# Side-chain changes in a minibinder against a Desulfobacteraceae MSP domain-containing protein

Target sequence: MNPKVARLIGQAGDTIETDITITPPAINKFDITSVEAKDGAHIRFKMGEKVKSDPQRFILHISNLKPDPGRYFDKITLTTTSTLSPEISIRVFGIIREK

Starting binder sequence: EDFTIEYNSEEDQIVVIIYDRLFDVLEDENMSEEEKERAYRRLARELRRLFREFGIPEEEQRELMEEFRFTYRYFLRERAQ

The target is an MSP domain-containing protein from a Desulfobacteraceae bacterium, and the design is an 81-residue minibinder. All structures and binding effects described here are computed, not measured in a laboratory.

The site has two adjoining parts. In one, a short binder strand pairs with the backbone of target T21 and T23, while the flanking loops lie against the target's N-terminal residues. In the other, the binder's first and third helices cover a hydrophobic surface formed by target P3, V5, I9, F73 and F93 and bordered by target R7, R71 and R91. Each mutant is built from and compared with the incumbent, the best design so far, beginning with the starting sequence.

## 1. E6I/Y74N

E6I/Y74N is predicted to bind far worse and is discarded. In the incumbent, binder E6 pairs with target T21 through the backbone, and binder Y74, on the third helix, rests against target R71 and hydrogen-bonds to its backbone. The mutant cannot be placed reliably on the target. Asparagine may be too short to replace the tyrosine, but the two changes cannot be separated.

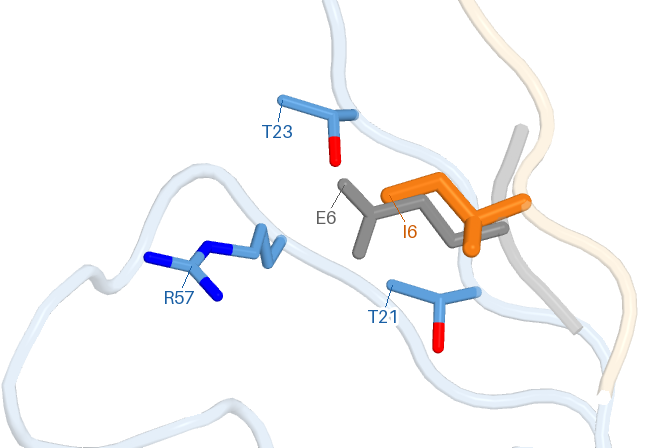
E6I near target T21, T23 and R57, with the old side chain in gray, the new one in orange and target residues in blue. Dashes in these pictures mark polar contacts in a single prediction; the text counts only contacts that most of the models share.

## 2. E67H

With E67H alone, predicted affinity falls sharply, and the incumbent stands. Binder E67, on the third helix, forms a salt bridge with target R7 and lies against target I9. No dependable binding mode emerges for the mutant. Histidine lacks the negative charge, which suggests that pairing with this arginine matters.

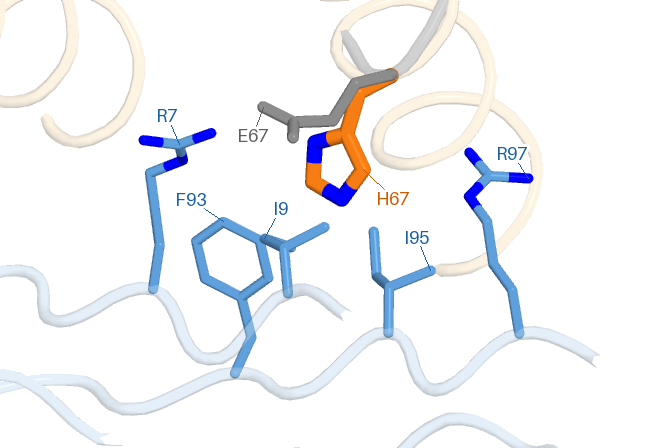
E67H, overlaid on the earlier design's pose, near target R7, I9, F93 and I95.

## 3. D20S/E78M

D20S/E78M is predicted to impair binding severely and is not kept. Binder D20, on the first helix, sits against target P3 and V5 and pairs with the charge of target R91, whereas binder E78 has no consistent partner. The mutant's placement is uncertain. Loss of the aspartate is the likelier cause, although neither change is tested alone.

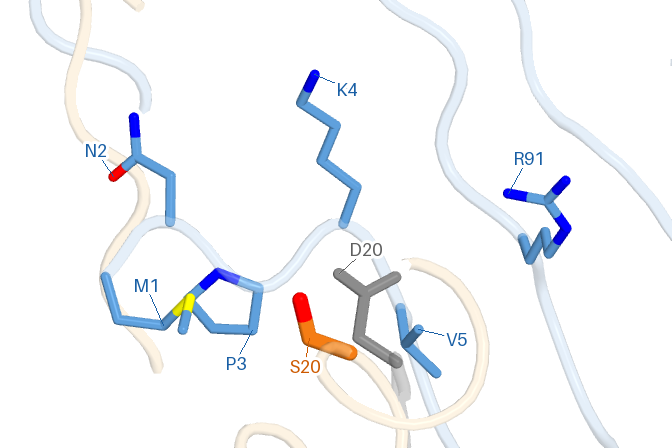
D20S beside target P3, K4, V5 and R91.

## 4. F23I

The single change F23I is predicted to be strongly deleterious, so phenylalanine stays. Binder F23 projects from the first helix into a patch made by target V5, F73, R91 and F93. The mutant yields no trustworthy model of the complex. Isoleucine is also hydrophobic, so the patch probably needs the reach and flat face of a ring.

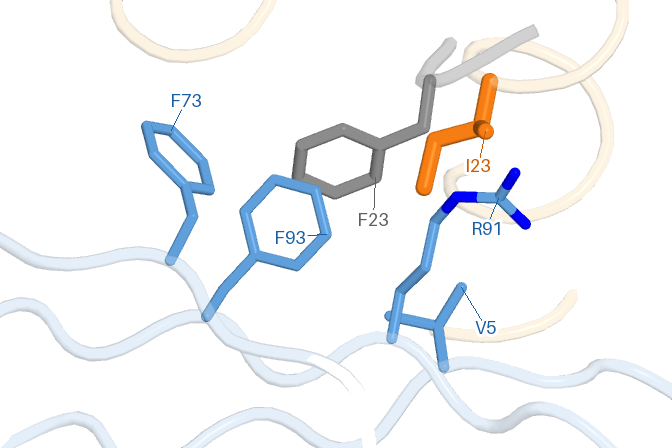
F23I among target V5, F73, R91 and F93.

## 5. D24W/Y74Q/F75V

Predicted affinity falls steeply for D24W/Y74Q/F75V, and the mutant is dropped. In the incumbent, binder D24 forms a salt bridge with target R91, binder Y74 engages target R71, and binder F75 lies against target Y72, F73 and F93. The new contacts cannot be determined with confidence. A charge and two aromatic rings disappear together, and any of these losses could contribute.

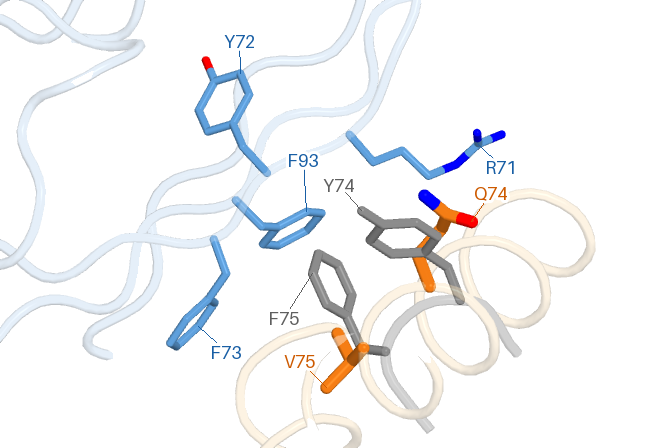
F75V and Y74Q, overlaid on the earlier design's pose, near target R71, Y72, F73 and F93.

## 6. E6T/D12Q/F70W

E6T/D12Q/F70W is predicted to bind worse, leaving the starting design in place. Binder T6 preserves the backbone pairing with target T21, and binder W70 meets target R71 as the phenylalanine does. Binder Q12 trades a salt bridge with target R7 for a hydrogen bond to target T18. Elsewhere, binder E67 gains contact with target I95, while binder Y74 no longer rests on target R71. The lost charge or crowding by tryptophan may be responsible, but no change is isolated.

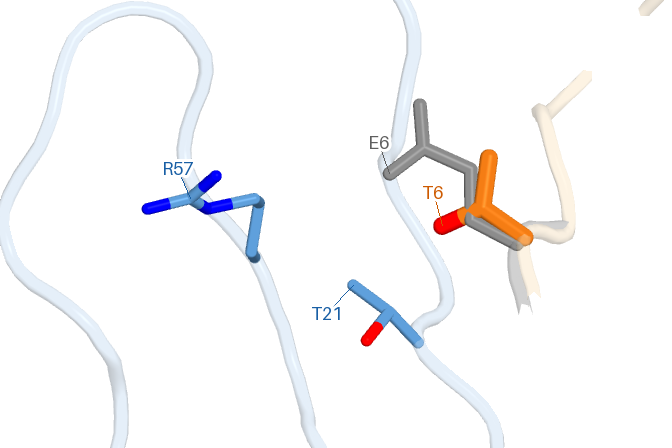
E6T near target T21 and R57.

## 7. F3Y/Y7D/N8Q

For F3Y/Y7D/N8Q, predicted binding is far worse, and the incumbent is retained. All three positions lie in loops flanking the binder strand. Binder F3 nestles among target N2, K4, F30, S85 and I88, and binder N8 touches target D19. Binder Y7 covers target P3, V5 and I20 and hydrogen-bonds to the backbone of the first two. The mutant has no well-defined placement. Y7D is the most drastic change chemically and is a plausible, unproven cause.

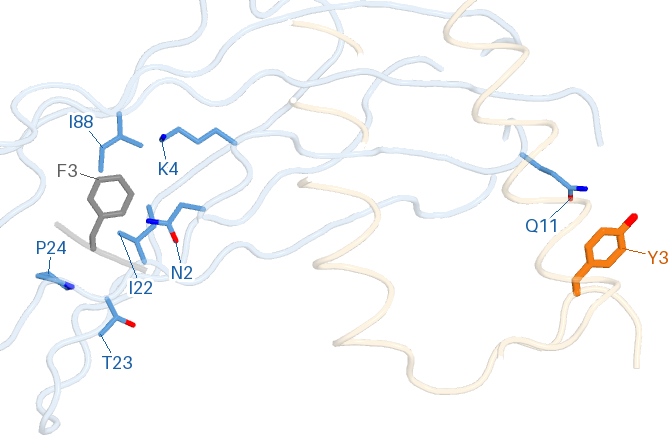
F3Y, overlaid on the earlier design's pose, near target N2, K4, T23 and I88.

## 8. E1D/Y7S/F70Y

E1D/Y7S/F70Y is predicted to impair binding greatly and is rejected. In the incumbent, binder E1 hydrogen-bonds to target N2 and pairs with target K4, and binder F70 leans on target R71. The mutant complex is too uncertain to interpret. E1D and F70Y are fairly conservative, whereas serine cannot span the space that binder Y7 fills. Both mutants lacking this tyrosine fare badly, which implicates it without isolating it.

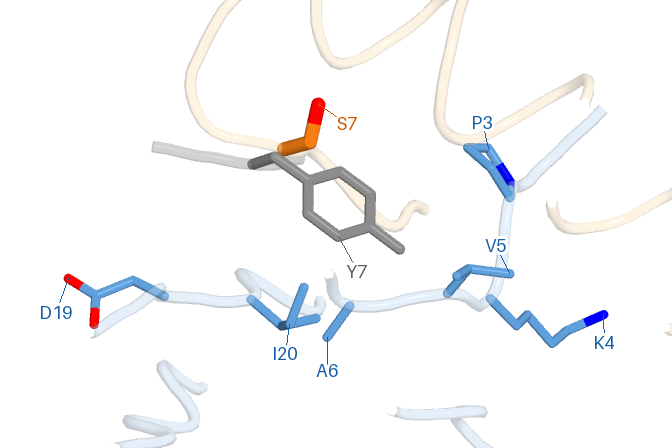
Y7S beside target P3, V5, D19 and I20.

## 9. F3Y/V16L/T71I

F3Y/V16L/T71I is predicted to improve binding and becomes the incumbent. Binder Y3 stays against target F30, S85 and I88 and adds a hydrogen bond to target K4. On the first helix, binder L16 reaches target V5 and R7 as well as P3, the valine's partner. On the third, binder I71 meets target F73 in addition to F93. Nearby, binder E67 and F70 gain contact with target I95 and F73, respectively, while some loop contacts lapse.

Fuller coverage of the hydrophobic surface is a reasonable explanation, though the credit belongs to the set. The result also shows that F3Y, present in mutant 7, can be tolerated.

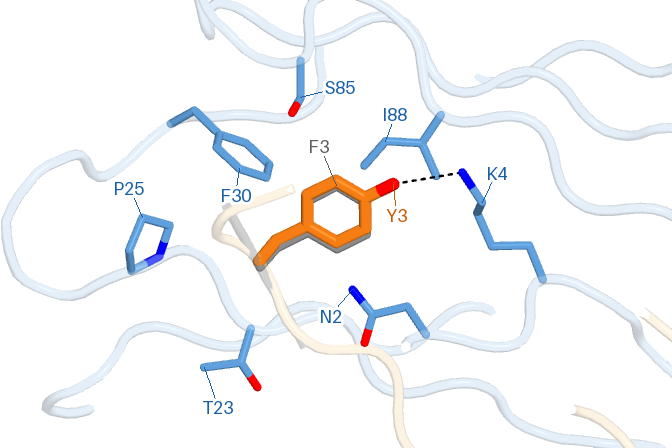
F3Y among target N2, K4, F30, S85 and I88.

## 10. E6T

Predicted affinity rises with E6T alone, and the change is carried forward. The backbone hydrogen bond to target T21 is unchanged. Small shifts occur elsewhere: binder D12 pairs with target R7, binder Y3 settles against target N2, and binder D2 exchanges target P25 for L84. The contacts offer no clear cause, but β-branched threonine favors strands and may steady the pairing. The predicted loss in mutant 6 therefore probably comes from its other changes, although the background differs.

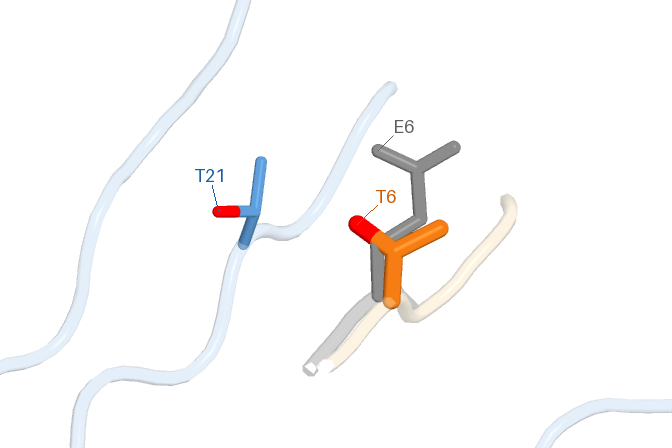
E6T opposite target T21.

## 11. E63Q

E63Q is predicted to be deleterious and is not adopted. Binder E63, on the third helix, forms a salt bridge with target R97 in this incumbent, whereas glutamine only grazes target I9 and R97. The bridge between binder D12 and target R7 also disappears. The two side chains are similar in size, so the charge appears useful when this pairing with target R97 is present.

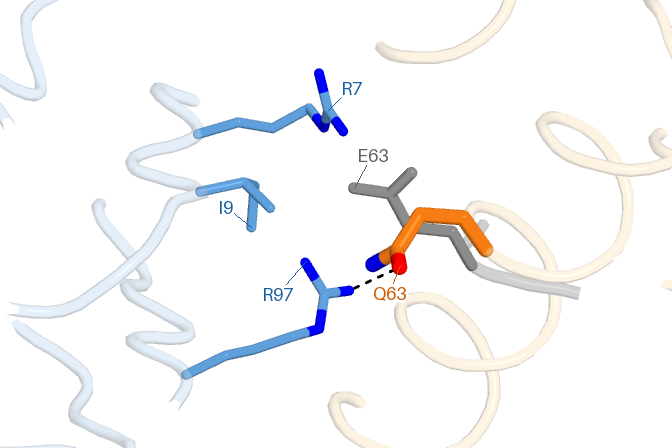
E63Q near target R7, I9 and R97.

## 12. D2N/F75Y

D2N/F75Y is predicted to bind better, and both changes enter the incumbent. Binder N2 remains against target L84 but lacks the aspartate's hydrogen bond to target S85. Binder Y75 keeps the ring contact with target F73, which now also meets binder E78 in place of binder Y74. Salt bridges from binder D12 to target R7 and from binder E66 to target R71 are lost. These contacts do not explain the gain, and neither change can be credited alone.

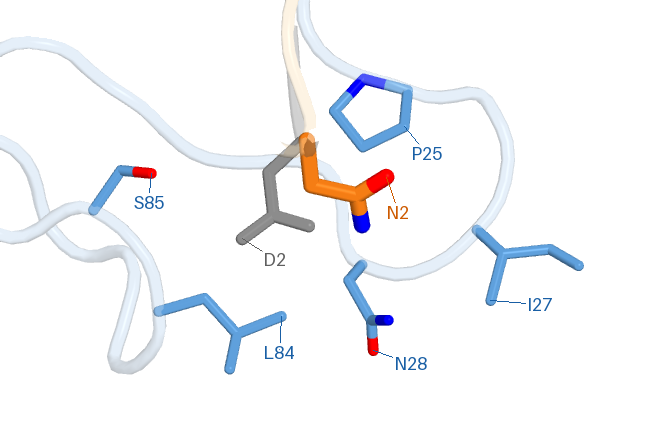
D2N near target P25, N28, L84 and S85.

## 13. E63Q/L64R

E63Q/L64R is predicted to be roughly neutral, so the incumbent is unchanged. Binder residue 63 only skims target R7 and I9, whether glutamate or glutamine. It has no salt bridge with target R97 in this incumbent, which may explain the contrast with mutant 11. Binder R64 brings a positive charge close to target R7, with no evident net penalty.

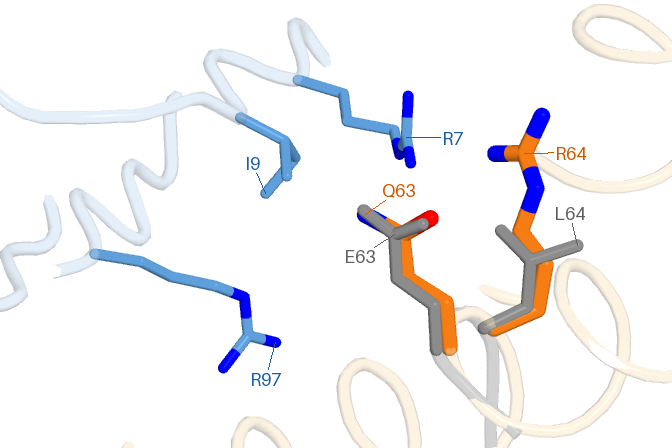
E63Q and L64R near target R7, I9 and R97.

## 14. E1L/D20E/D24E

With E1L/D20E/D24E, predicted affinity falls a long way, and the mutant is set aside. Binder L1 gives up the polar contacts with target N2 and K4 and merely brushes target P25. Binder E20 still meets target P3, K4 and V5, but neither it nor binder E24 forms a salt bridge with target R91. Both keep their charge, so side-chain length seems to matter for that pairing. The losses at the binder's N-terminus may contribute as well.

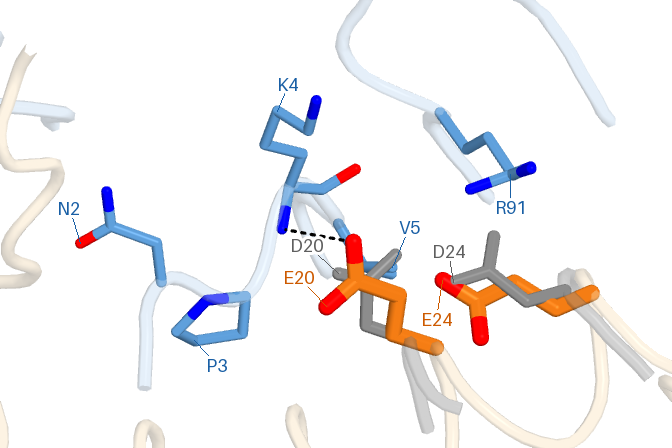
D20E and D24E beside target P3, K4, V5 and R91.

## 15. F70D/Y75F

F70D/Y75F is predicted to impair binding and is not retained. In the incumbent, binder F70 spans target R71, F73, F93 and I95. Aspartate gains a salt bridge with target R71 but loses both aromatic partners, while binder residue 75 touches target F73 with either ring. The new charge pair may not repay the lost hydrophobic contact, although undoing F75Y could also play a part.

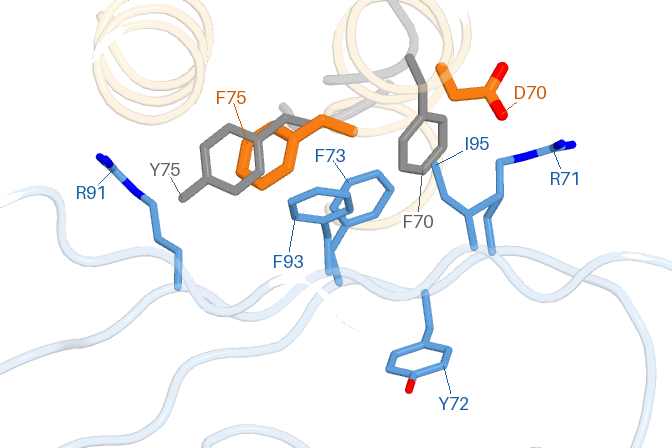
F70D and Y75F near target R71, F73, F93 and I95.

## 16. E67I/Y75V

E67I/Y75V is predicted to be highly deleterious, and the incumbent holds. Binder I67 maintains contact with target I9, F93 and I95 but cannot form the salt bridge with target R7, which pairs with binder D12 instead. Binder V75 has no stable partner, and binder E78 also leaves target F73. The outcome agrees with mutant 2 in suggesting a need for an acid at binder position 67, though the missing ring at 75 may share the blame.

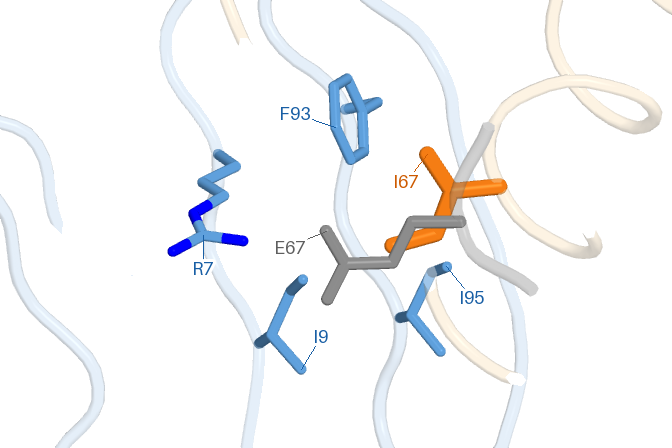
E67I among target R7, I9, F93 and I95.

## 17. L64R

L64R alone leaves predicted affinity about the same and is not carried forward. Binder L64 makes only glancing contact with target R7, and arginine places a like charge near it. Binder E67 gains contact with that target arginine, while binder E1 loses its salt bridge with target K4. As in mutant 13, the flexible side chain may have enough room at the interface edge to limit repulsion.

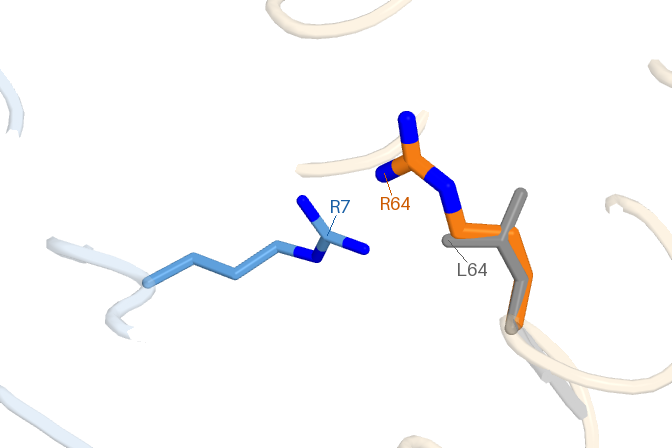
L64R beside target R7.

## 18. E34A

E34A is predicted to be essentially neutral, and the incumbent remains. Binder residue 34 lies on the second helix and has no persistent contact with the target as either glutamate or alanine. Both residues suit a helix, which is consistent with the lack of effect.

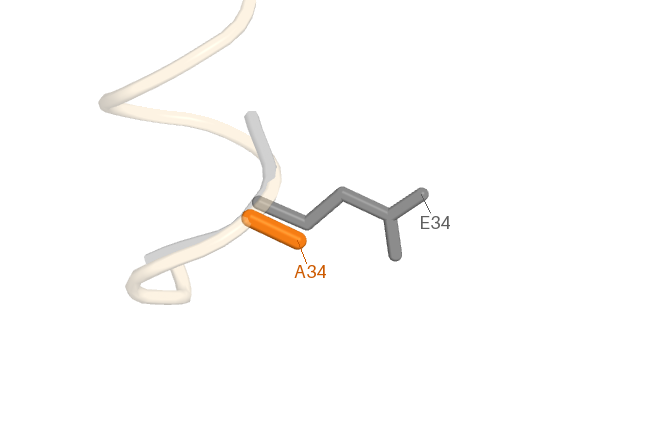
E34A, with no target residue close enough to be drawn.

## 19. N2I/Y3T

N2I/Y3T is predicted to bind much worse and is discarded. Binder I2 leaves target L84 and scarcely reaches target P25. Binder T3 keeps the backbone hydrogen bond to target N2 but vacates the pocket lined by target F30, S85 and I88. Neighboring binder residues E1 and I5 lose contacts too. The ring at binder position 3 probably anchors this whole segment, although N2I may add to the loss.

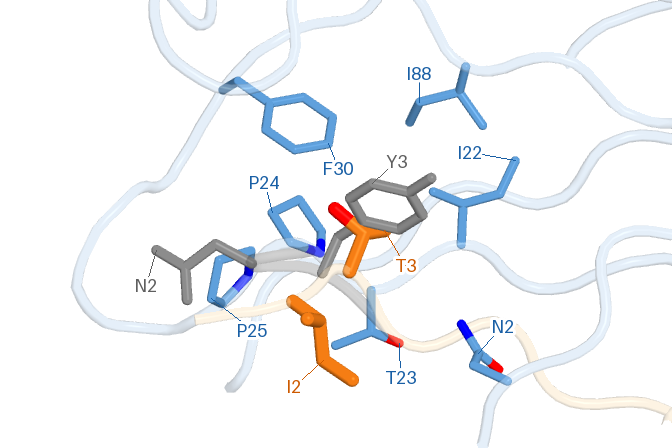
Y3T and N2I near target N2, P25, F30 and I88.

## The final design and what the target favors

The best design is mutant 12, which differs from the start by D2N/F3Y/E6T/V16L/T71I/F75Y. It is predicted to bind far better than the starting design, and its interface is modelled with confidence.

Final binder sequence: ENYTITYNSEEDQIVLIIYDRLFDVLEDENMSEEEKERAYRRLARELRRLFREFGIPEEEQRELMEEFRFIYRYYLRERAQ

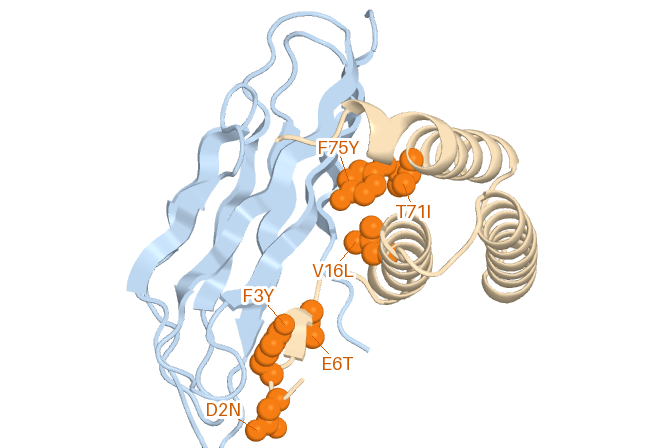
The whole final complex, with the target in pale blue, the binder in pale orange and side chains that differ from the start as orange spheres.

The predictions favor a binder that pairs a short strand with target T21 and T23 and flanks it with aromatic residues. Threonine is preferred to glutamate at binder position 6. A ring at binder position 3 fills the pocket at target F30 and I88, and tyrosine at binder position 7 combines nonpolar contact with hydrogen bonds to the target backbone.

Over the surface around target V5, F73 and F93, the predictions favor large hydrophobic side chains: phenylalanine at binder positions 23 and 70, leucine at 16, isoleucine at 71 and an aromatic residue at 75. Only binder F23 is supported by a single change, and the others are inferred from combinations. The bordering positive charges are best met by well-placed acids, with binder E67 facing target R7, binder D20 and D24 facing target R91, and binder E1 facing target K4. Of these, binder E67 has the most direct support.

The predictions disfavor replacing the interface rings with smaller side chains or removing these acids, and they suggest caution even in lengthening the two aspartates to glutamate. Binder positions 34 and 64 tolerate the changes tried without predicted benefit, and the charge at binder position 63 appears to matter only when it reaches target R97.